# An antibody Fv against a bacterial receiver domain

The surface covered by this antibody Fv was largely helical, combining an acidic stretch, exposed hydrophobic side chains and a neighbouring polar patch. It belonged to a bacterial protein, the cyclic-phosphate processing Receiver domain-containing protein.

Target sequence: MKVYLDDERPTPKGWHRVYWPEEAIALLQQGTVTEISLDHDLGDDAHGTGYDVVLWIEEAVATQDFQPPVIRVHSANSSARQKMESGISNIKRLSTLG

Starting design: VH: EVQLQESGPSLVKPSQTLSLTCSVTGDFTFFPIVSWIRKFPGNKLEYMGYIRVLGLIVYHPSLKSRISITRDTSKNQHYLQLSSVTTEDTATYYCANYNASYWGEGTLVTVSA VL: DIVLTQSPATLSVTPGDSVSLSCRASQSIINALHWYQQKSHESPRLLIKYAKTLRSGIPSRFSGSGSGTDFTLSINSVETEDFGMYFCQQDINDPYTFGGGTKLEIK

A model of the two together, with the target as the first chain:
């Protein structure tokens, strides 16, 4: 399953849309997600952002031997993109060490 | 909406452990990431640390040897312990969600003999 | 640690004045600069995130600008409820850090 986290953009063909981090994380926990594409800004930062998903994946790889999907970022927020890409690099490093 | 409330002793003696509780209530408790922030006399703010969703702790390097951040997810409570306090730890202590869009009221902790 | 330097330390103005508060980072933080207001006996309140994005419910007289290392909070026509402390904060790198603050006070 390919998962698309975004509150506004049209869903790409062949992707399953979710709107909030907890929805994405629930699908990741099922082990069926092969690829995920993340926006950062979802309309209410108190309800979470795409960065929360990256942080969850990183922590799950580090503490629970979680097998991460292919992770992409499609956010226009420049510092958020950099933080998310840095987290993705850490996820790759942690998963190859483990 | 999310509400946060700090609680704990307002006076702590030097060399003791400062212990505070943050109680979280409201709509969005799915991501129980709570940050601890303190404000010193003179208006200096310090980001102390936070605990991630699955339990990993991120903290200010200068506090590494003295700080403990824990939580009880069944009670939606987060705990701060700061050991070996000195008068320089006198501050107003806040809990906030990690992106600091909601803050608790703060609690003044004075360290004096 | 990324150091955020705010200037001036104190800014004395009359209601109706327009003001600018400066925050300078010791290294580039891209747009990861957030502005907070703290009035006496209150908790900090987020005004602006990512240098320029006004939080919902914050008056439009507040605006933010800048990127990289130099950032500005502007208040167009200061009102009496605007007096208090203003802090900038970065979250590009751990540890997250705050500026030393600017006190906005009545002249």
């Amino acid at each position: 399953m390919k998962v698309y986290l975004d509150d506004e953009r049209p869903t790409p063909k062949g992707w399953h849309r979710v709107y909030w981090p907890e929805e994405a994380i629930a699908l990741l926990q099922q082990g069926t997600v092969t690829e995920i594409s993340l926006d950062h800004d979802l309309g209410d930062d108190a309800h979470g952002t795409g960065y929360d998903v990256v942080l969850w994946i990183e922590e799950a790889v580090a503490t629970q031997d979680f097998q991460p999907p292919v992770i992409r970022v499609h956010s226009a927020n420049s510092s958020a993109r950099q933080k998310m890409e840095s987290g993705i690099s850490n996820i790759k490093r942690l998963s190859t060490l483990g | 909406e999310v509400q946060l409330q700090e609680s704990g002793p307002s006076l702590v003696k030097p060399s003791q452990t400062l212990s505070l509780t943050c109680s979280v209530t409201g709509d969005f408790t799915f991501f129980p990431i709570v940050s601890w922030i303190r404000k010193f006399p003179g208006n200096k703010l310090e980001y102390m640390g936070y605990i991630r969703v699955l339990g990993l702790i991120v903290y200010h390097p200068s506090l590494k040897s003295r700080i403990s951040i824990t939580r009880d997810t069944s009670k939606n409570q987060h705990y701060l312990q700061l050991s070996s306090v000195t008068t320089e730890d006198t501050a107003t202590y806040y809990c906030a969600n990690y992106n600091a869009s909601y803050w608790g009221e703060g609690t003044l902790v004075t360290v004096s003999a | 640690d990324i150091v955020l330097t705010q200037s001036p330390a104190t800014l004395s103005v009359t209601p109706g004045d327009s003001v600018s508060l400066s925050c300078r980072a010791s290294q580039s933080i891209i747009n990861a600069l957030h502005w907070y207001q703290q009035k006496s006996h209150e908790s900090p309140r987020l005004l602006i995130k990512y240098a320029k994005t006004l939080r919902s419910g914050i008056p439009s007289r507040f605006s933010g600008s800048g990127s990289g290392t130099d950032f500005t909070l502007s208040i167009n026509s200061v009102e009496t409820e605007d007096f208090g402390m203003y802090f900038c904060q970065q979250d590009i790198n751990d540890p997250y850090t705050f500026g030393g603050g600017t006190k906005l006070e009545i002249k």

Every structure and outcome here came from computation, with no assay behind it. Each round made replacements in the parent sequence, meaning the best design up to that point. Residues were numbered sequentially along each chain, without an antibody numbering scheme.

## 1. Heavy-chain Y98L

Heavy-chain Y98, in CDR-H3, lay against target D52 and hydrogen-bonded to it. Swapped into the parent sequence, Y98L did not appreciably alter predicted binding, and it was not kept.

Leucine found no lasting partner, and heavy-chain N99 lost its hydrogen bond to the backbone of target D45. These contacts apparently contributed little in this pose.

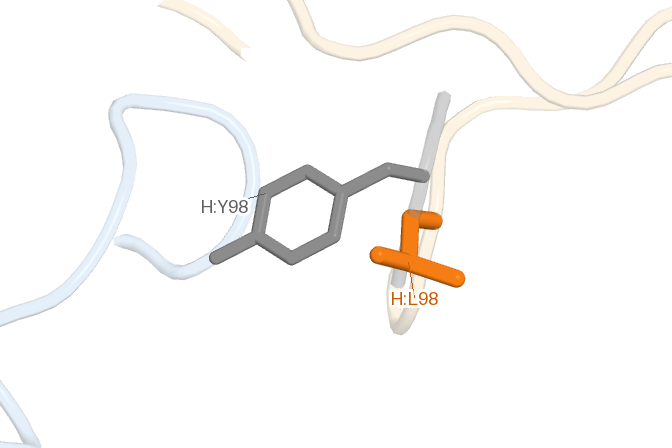
Heavy-chain Y98L, with the old binder overlaid on the new pose: the old side chain is gray, the new one orange, and target residues, blue in other close-ups, are too distant to appear. Dashes in these pictures mark polar contacts in a single prediction; only those that persist from model to model count as bonds in the text.

## 2. Heavy-chain R52Y with light-chain Y50N and D91E

Heavy-chain R52, in CDR-H2, touched target L55 and E59 and formed a salt bridge with E58. Light-chain Y50, in CDR-L2, rested on target H40 and N77, while light-chain D91, in CDR-L3, paired with target K83. The variant was predicted to bind worse, and the parent sequence stayed.

Glutamate preserved the bonds to K83, but tyrosine gave up the salt bridge and asparagine only grazed the target. Either loss could have contributed.

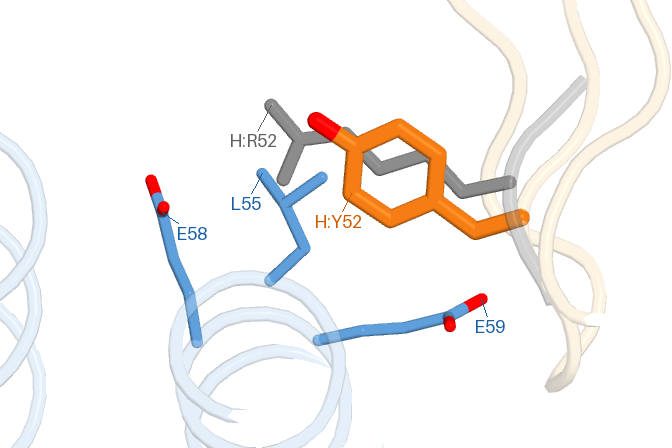
Heavy-chain R52Y beside target L55, E58 and E59.

## 3. Heavy-chain L54P with light-chain N31S and D91S

Heavy-chain L54, in CDR-H2, contacted target W56, E59 and A60, its backbone bonding to E59. Light-chain N31, in CDR-L1, hydrogen-bonded to target N77 and S79, and light-chain D91 held target K83. With these replacements, the Fv was expected to bind less readily, so they were dropped.

The pose moved, leaving proline against target T63. Light-chain S31 still bonded to S79, but light-chain S91 let go of K83. Proline lacks a backbone NH to offer E59, one plausible cost among several.

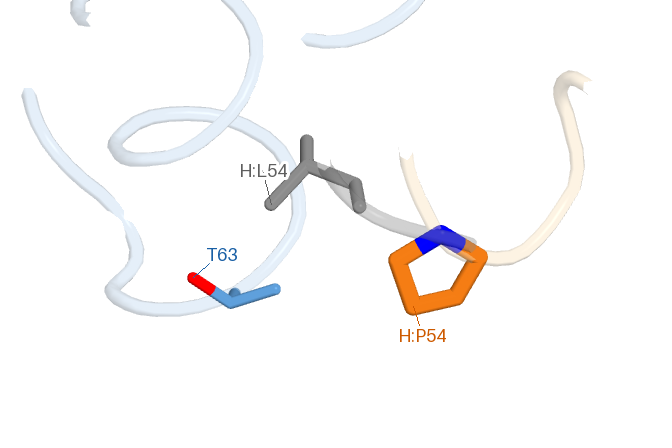
Heavy-chain L54P near target T63, with the old binder overlaid on the new pose.

## 4. Heavy-chain F30P with light-chain I30L and N31D

Heavy-chain F30, in CDR-H1, covered target E22 and I25. Light-chain I30 lay along target S78, S79 and Q82, beside the hydrogen bonds of light-chain N31. Computed binding came out far weaker than for the parent sequence, which was retained.

No reliable pose emerged, so contacts could not explain the result. Proline may have distorted its loop, but it was not tested alone.

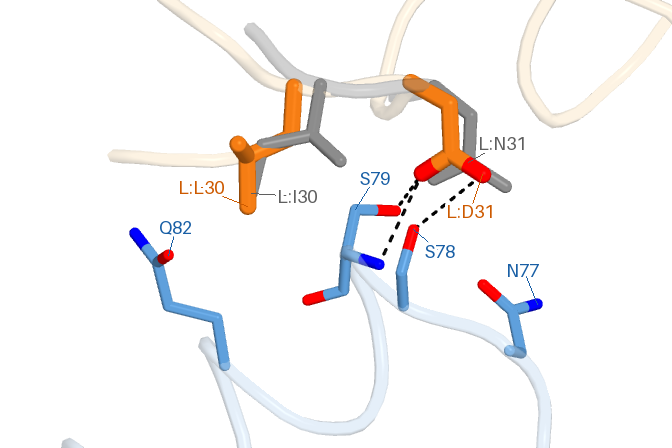
Light-chain N31D and I30L with target N77, S78, S79 and Q82.

## 5. Heavy-chain F31L and V53E with light-chain N31M

Heavy-chain F31 had no consistent target contact, whereas heavy-chain V53 touched target W56 and bonded through its backbone to E59. Light-chain N31 engaged target N77 and S79. The predicted effect was to reduce binding greatly, and the variant was discarded.

Its placement was uncertain. Possible causes included a new carboxylate near the acidic target E58 and E59, and methionine's inability to reproduce asparagine's hydrogen bonds.

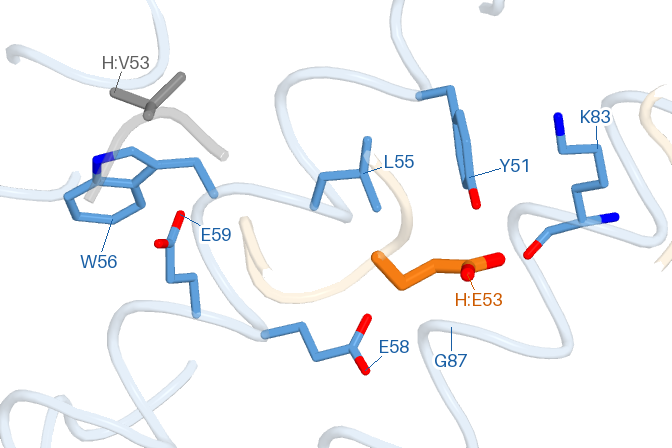
Heavy-chain V53E, overlaid on the parent pose, near target residues including L55, W56, E58 and E59.

## 6. Heavy-chain F30Y

This replacement added a hydroxyl to the ring that covered target E22 and I25. In the modelled complex, F30Y was affinity-neutral and was not carried forward.

Tyrosine kept E22, lost I25 and hydrogen-bonded to target D52. The polar gain may have balanced the hydrophobic loss.

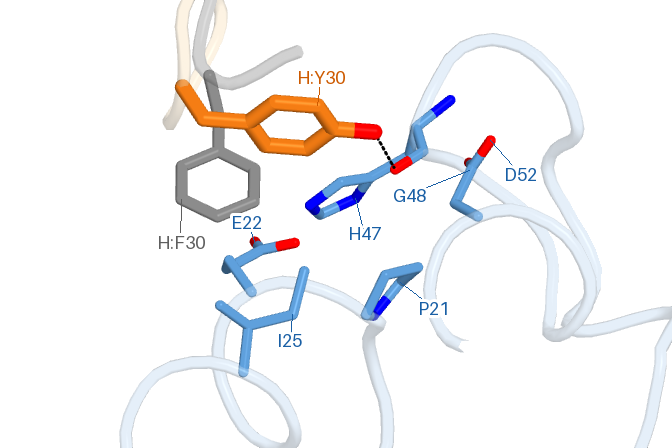
Heavy-chain F30Y among target residues including E22, I25 and D52.

## 7. Light-chain I30L

Light-chain I30, which touched target S78, S79 and Q82, was now replaced on its own. Introduced into the parent sequence, I30L left predicted binding about the same and was not adopted.

Leucine retained S79 and Q82, while light-chain N31 gained a hydrogen bond to S78. Either aliphatic shape seemed acceptable, suggesting that the decline in round 4 involved the other replacements.

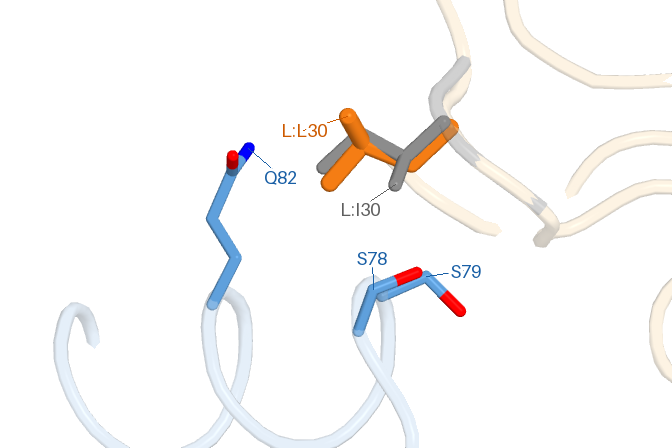
Light-chain I30L against target S78, S79 and Q82.

## 8. Heavy-chain L54T with light-chain A32P and D91E

Heavy-chain L54 sat against target W56, E59 and A60. Light-chain A32 brushed target S79, and light-chain D91 paired with target K83. This variant was computed to bind far worse and was set aside.

It had no dependable pose to interpret. Proline could have strained CDR-L1, and threonine offered less hydrophobic surface, but the effects could not be separated.

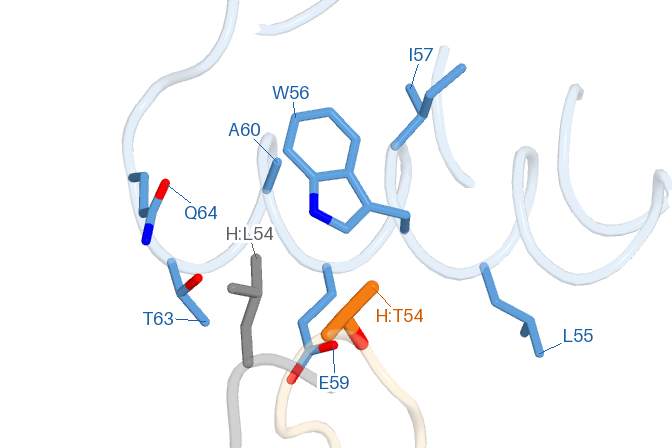
Heavy-chain L54T, overlaid on the parent pose, near target residues including W56, E59, A60 and T63.

## 9. Heavy-chain F28L and F30E with light-chain A32Y

Heavy-chain F28 made no persistent contact, heavy-chain F30 covered target E22 and I25, and light-chain A32 just reached target S79. The altered Fv was expected to bind much less readily, so the parent sequence stood.

The complex could not be modelled with confidence. Glutamate might have been repelled by E22, or tyrosine might have crowded S79.

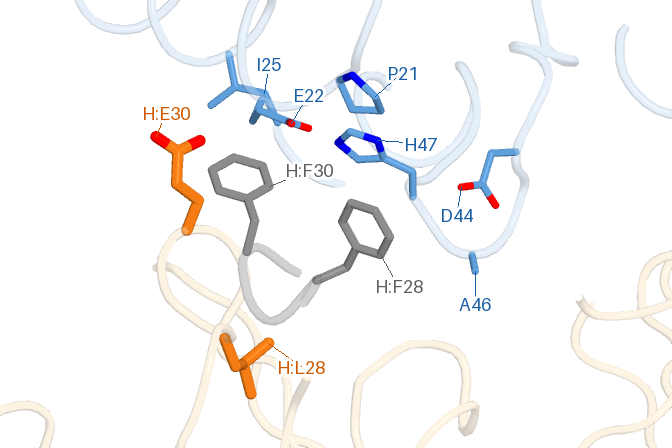
Heavy-chain F30E and F28L with target residues including E22, I25, A46 and H47.

## 10. Heavy-chain G55R, L56R and Y98F

Heavy-chain G55 and L56 both made backbone hydrogen bonds to target E59, and the leucine also leaned on E59 and T63. Heavy-chain Y98 bonded to target D52. Modelled binding came out weaker than for the parent sequence, which remained in place.

In a shifted pose, neither arginine held E59, and phenylalanine only skimmed target D45. Extra positive charge was thus no guarantee on this acidic surface, perhaps because the turn depended on glycine's flexibility.

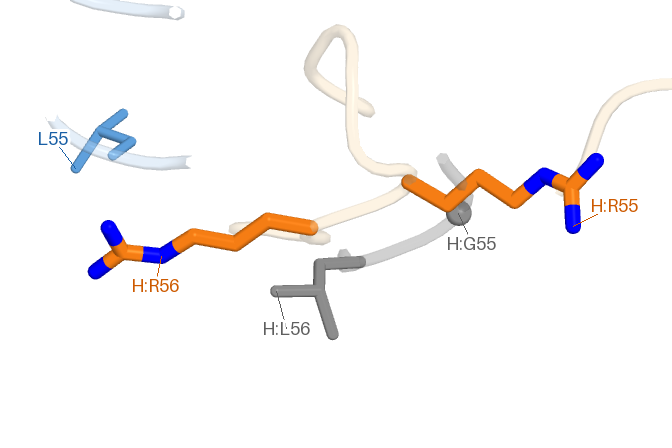
Heavy-chain L56R and G55R near target L55, with the old binder overlaid on the new pose.

## 11. Heavy-chain R52Y with light-chain I30L and Y50L

Heavy-chain R52 bridged to target E58, light-chain I30 lay along target S78, S79 and Q82, and light-chain Y50 covered target H40 and N77. Together the replacements sharply reduced predicted binding and were rejected.

No trustworthy pose resulted. Since I30L alone had been tolerated, suspicion fell on the other two positions, both also altered in round 2.

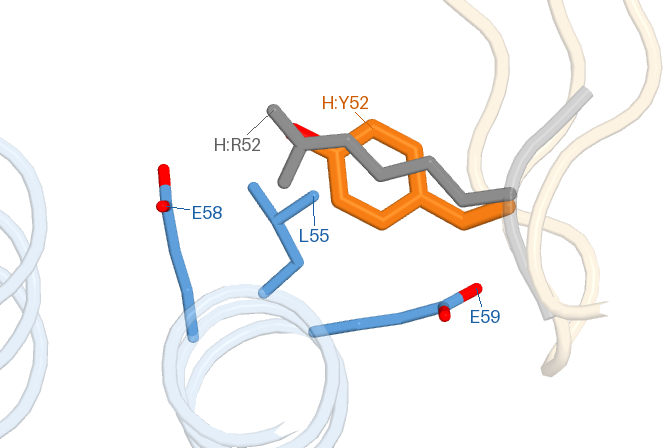
Heavy-chain R52Y with target L55, E58 and E59.

## 12. Heavy-chain L54M with light-chain K49S and Y50G

Heavy-chain L54 contacted target W56, E59 and A60. Light-chain K49, a framework residue, formed a salt bridge with target D45, next to light-chain Y50 on target H40 and N77. The combination was predicted to be affinity-reducing and was not kept.

Methionine preserved leucine's contacts and added target Q64. Serine scarcely reached D45 and glycine had no stable contact, so the light-chain losses were the likelier cause, even though light-chain R55 took up a salt bridge to D45.

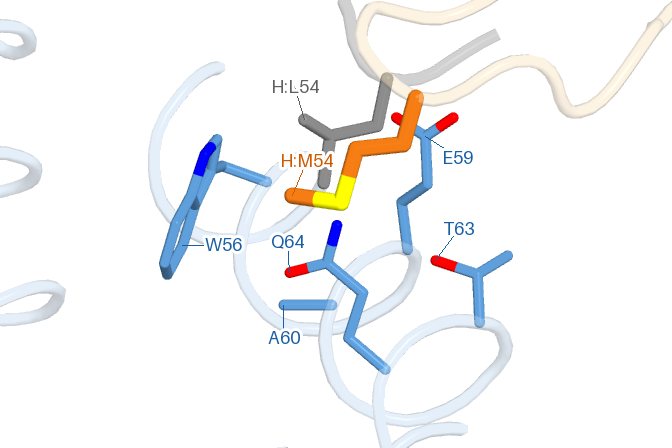
Heavy-chain L54M with target W56, E59, A60, T63 and Q64.

## 13. Heavy-chain F30N and V53T with light-chain N31Q

Heavy-chain F30 touched target E22 and I25, heavy-chain V53 touched target W56, and light-chain N31 bonded to target N77 and S79. Placed in the parent sequence, the replacements impaired computed binding and were dropped.

The pose changed: asparagine only brushed target D52, threonine moved to target E58 and E59, and glutamine kept just a backbone bond to S79. Making two hydrophobic positions polar and lengthening the amide could each have mattered.

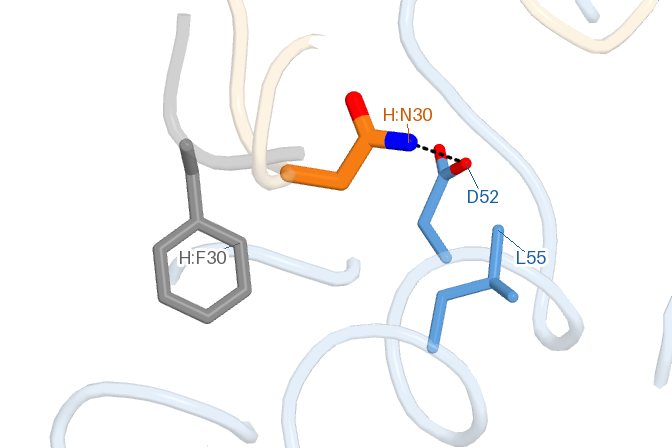
Heavy-chain F30N near target D52 and L55, with the old binder overlaid on the new pose.

## 14. Heavy-chain Y102F

Heavy-chain Y102, in CDR-H3, rested on target A46. The Y102F variant was predicted to bind about the same, leaving the parent sequence unchanged.

Phenylalanine kept that contact, and heavy-chain Y98 gained one with target Y51. The hydroxyl appeared dispensable.

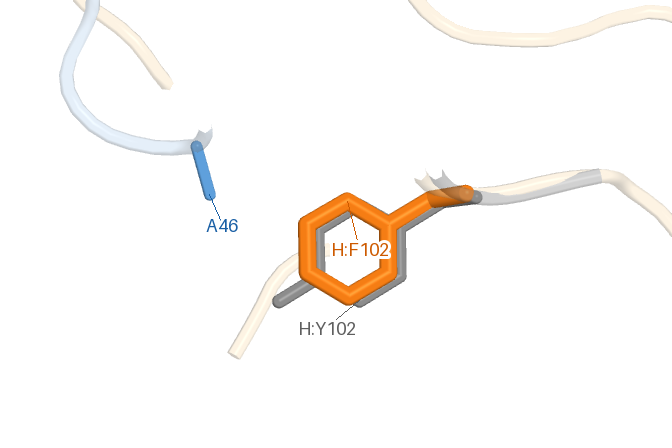
Heavy-chain Y102F against target A46.

## 15. Heavy-chain L54V

This replacement shortened the side chain that met target W56, E59 and A60, at a position whose backbone bonded to E59. With L54V, the Fv was expected to bind far more readily, and it became the parent sequence.

Valine itself only grazed target E59 and T63, but the pose shifted. Heavy-chain I33 reached target L55, heavy-chain V53 lay against E59 while losing its backbone bond, and heavy-chain R71 formed a salt bridge with E59. The gain probably arose from this resettling, although partly similar shifts accompanied the declines in rounds 3 and 13, so the contacts did not fully explain it.

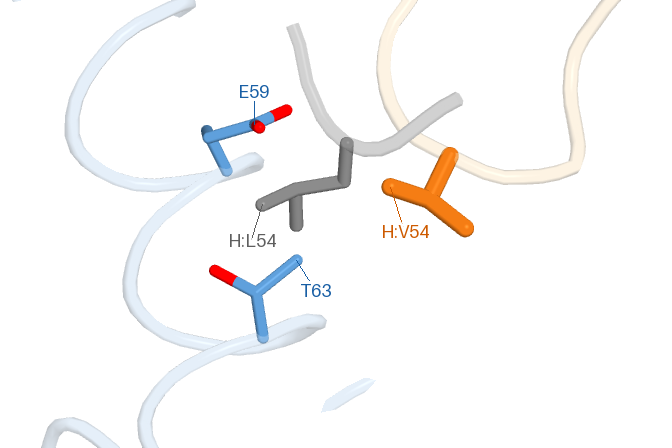
Heavy-chain L54V near target E59 and T63, with the old binder overlaid on the new pose.

## 16. Heavy-chain R52L, V53F and V54F

In the new parent sequence, heavy-chain R52 bridged to target E58, heavy-chain V53 touched target E58 and E59, and heavy-chain V54 made only glancing contacts. Predicted binding came out stronger with these replacements, and all three were carried forward.

The pose moved again, putting leucine against E59. Heavy-chain F53 spread across target I25, D52, L55 and W56, while heavy-chain F54 covered target W56, E59, A60 and Q64. The backbone of heavy-chain positions 53 to 56 once more bonded to E59. Broader hydrophobic burial plausibly outweighed the lost salt bridges to E58 and E59, though no single replacement could be credited.

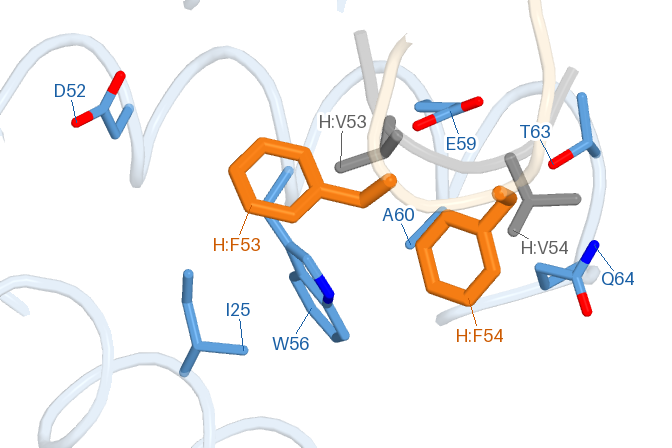
Heavy-chain V53F and V54F with target residues including I25, W56, E59 and Q64, with the old binder overlaid on the new pose.

## 17. Light-chain I92L

Light-chain I92, in CDR-L3, touched target S79 and K83. Relative to the parent sequence, I92L did essentially nothing to modelled binding and was not retained.

Leucine met the same residues, suggesting that branching mattered little here.

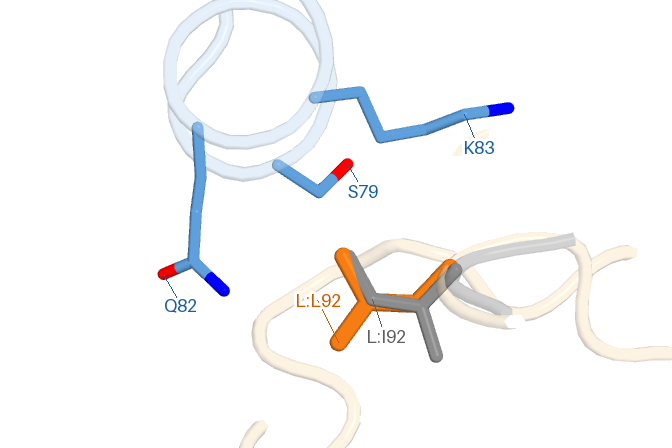
Light-chain I92L beside target S79, Q82 and K83.

## 18. Heavy-chain Y98R with light-chain N31D and A32G

Heavy-chain Y98 now lay on target Y51 and L55. Light-chain N31 bonded to target N77 and S79, and light-chain A32 brushed S79. The combination was predicted to be affinity-enhancing and was adopted.

Arginine kept tyrosine's contacts and added a salt bridge to target D52 and a hydrogen bond to target T49, despite approaching the like-charged target K83. Aspartate preserved asparagine's bonds, glycine's backbone bonded to S79, and light-chain D91 regained its salt bridge with K83, while some contacts with target D45 were lost. Better polar pairing was a likely explanation, but the credit belonged to the set, and N31D had also been part of the far weaker predicted binder of round 4.

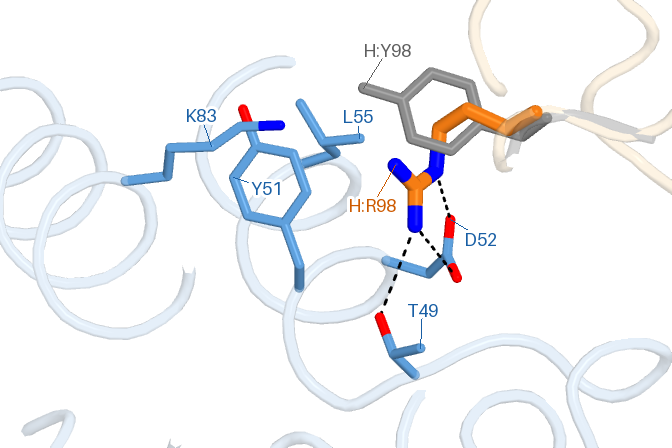
Heavy-chain Y98R with target T49, Y51, D52, L55 and K83.

## The resulting design

The best design came from round 18 and was predicted to bind far better than the start. It carried heavy-chain R52L, V53F, L54F (by way of valine) and Y98R, with light-chain N31D and A32G.

Final design: VH: EVQLQESGPSLVKPSQTLSLTCSVTGDFTFFPIVSWIRKFPGNKLEYMGYILFFGLIVYHPSLKSRISITRDTSKNQHYLQLSSVTTEDTATYYCANRNASYWGEGTLVTVSA VL: DIVLTQSPATLSVTPGDSVSLSCRASQSIIDGLHWYQQKSHESPRLLIKYAKTLRSGIPSRFSGSGSGTDFTLSINSVETEDFGMYFCQQDINDPYTFGGGTKLEIK

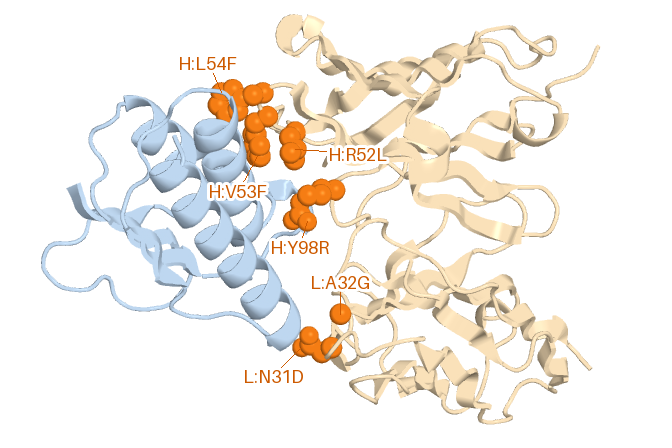
The whole final complex, with the target pale blue, the binder pale orange and side chains that differ from the start as orange spheres.

## What this target wanted from a binder

The predictions favored a hydrophobic CDR-H2 over target I25, L55, W56 and A60, with leucine at heavy-chain position 52, aromatic rings at 53 and 54, and the loop backbone bonded to target E59. Size alone was no rule at position 54, since valine did well in another pose. Arginine at heavy-chain position 98 complemented target D52, and either phenylalanine or tyrosine served at heavy-chain positions 30 and 102.

Around target N77 and S79, the favored light chain had an aliphatic residue at position 30, a short hydrogen-bonding side chain at 31 and a very small residue at 32. It retained light-chain K49 against target D45, light-chain Y50 over target H40 and N77, and light-chain D91 against target K83.

The predictions disfavored variants that put proline in the contact loops, placed glutamate at heavy-chain position 30 or 53, put arginines at heavy-chain positions 55 and 56, or removed the ring of light-chain Y50. Each of these cautions came from combined replacements and so remained an inference about any single position.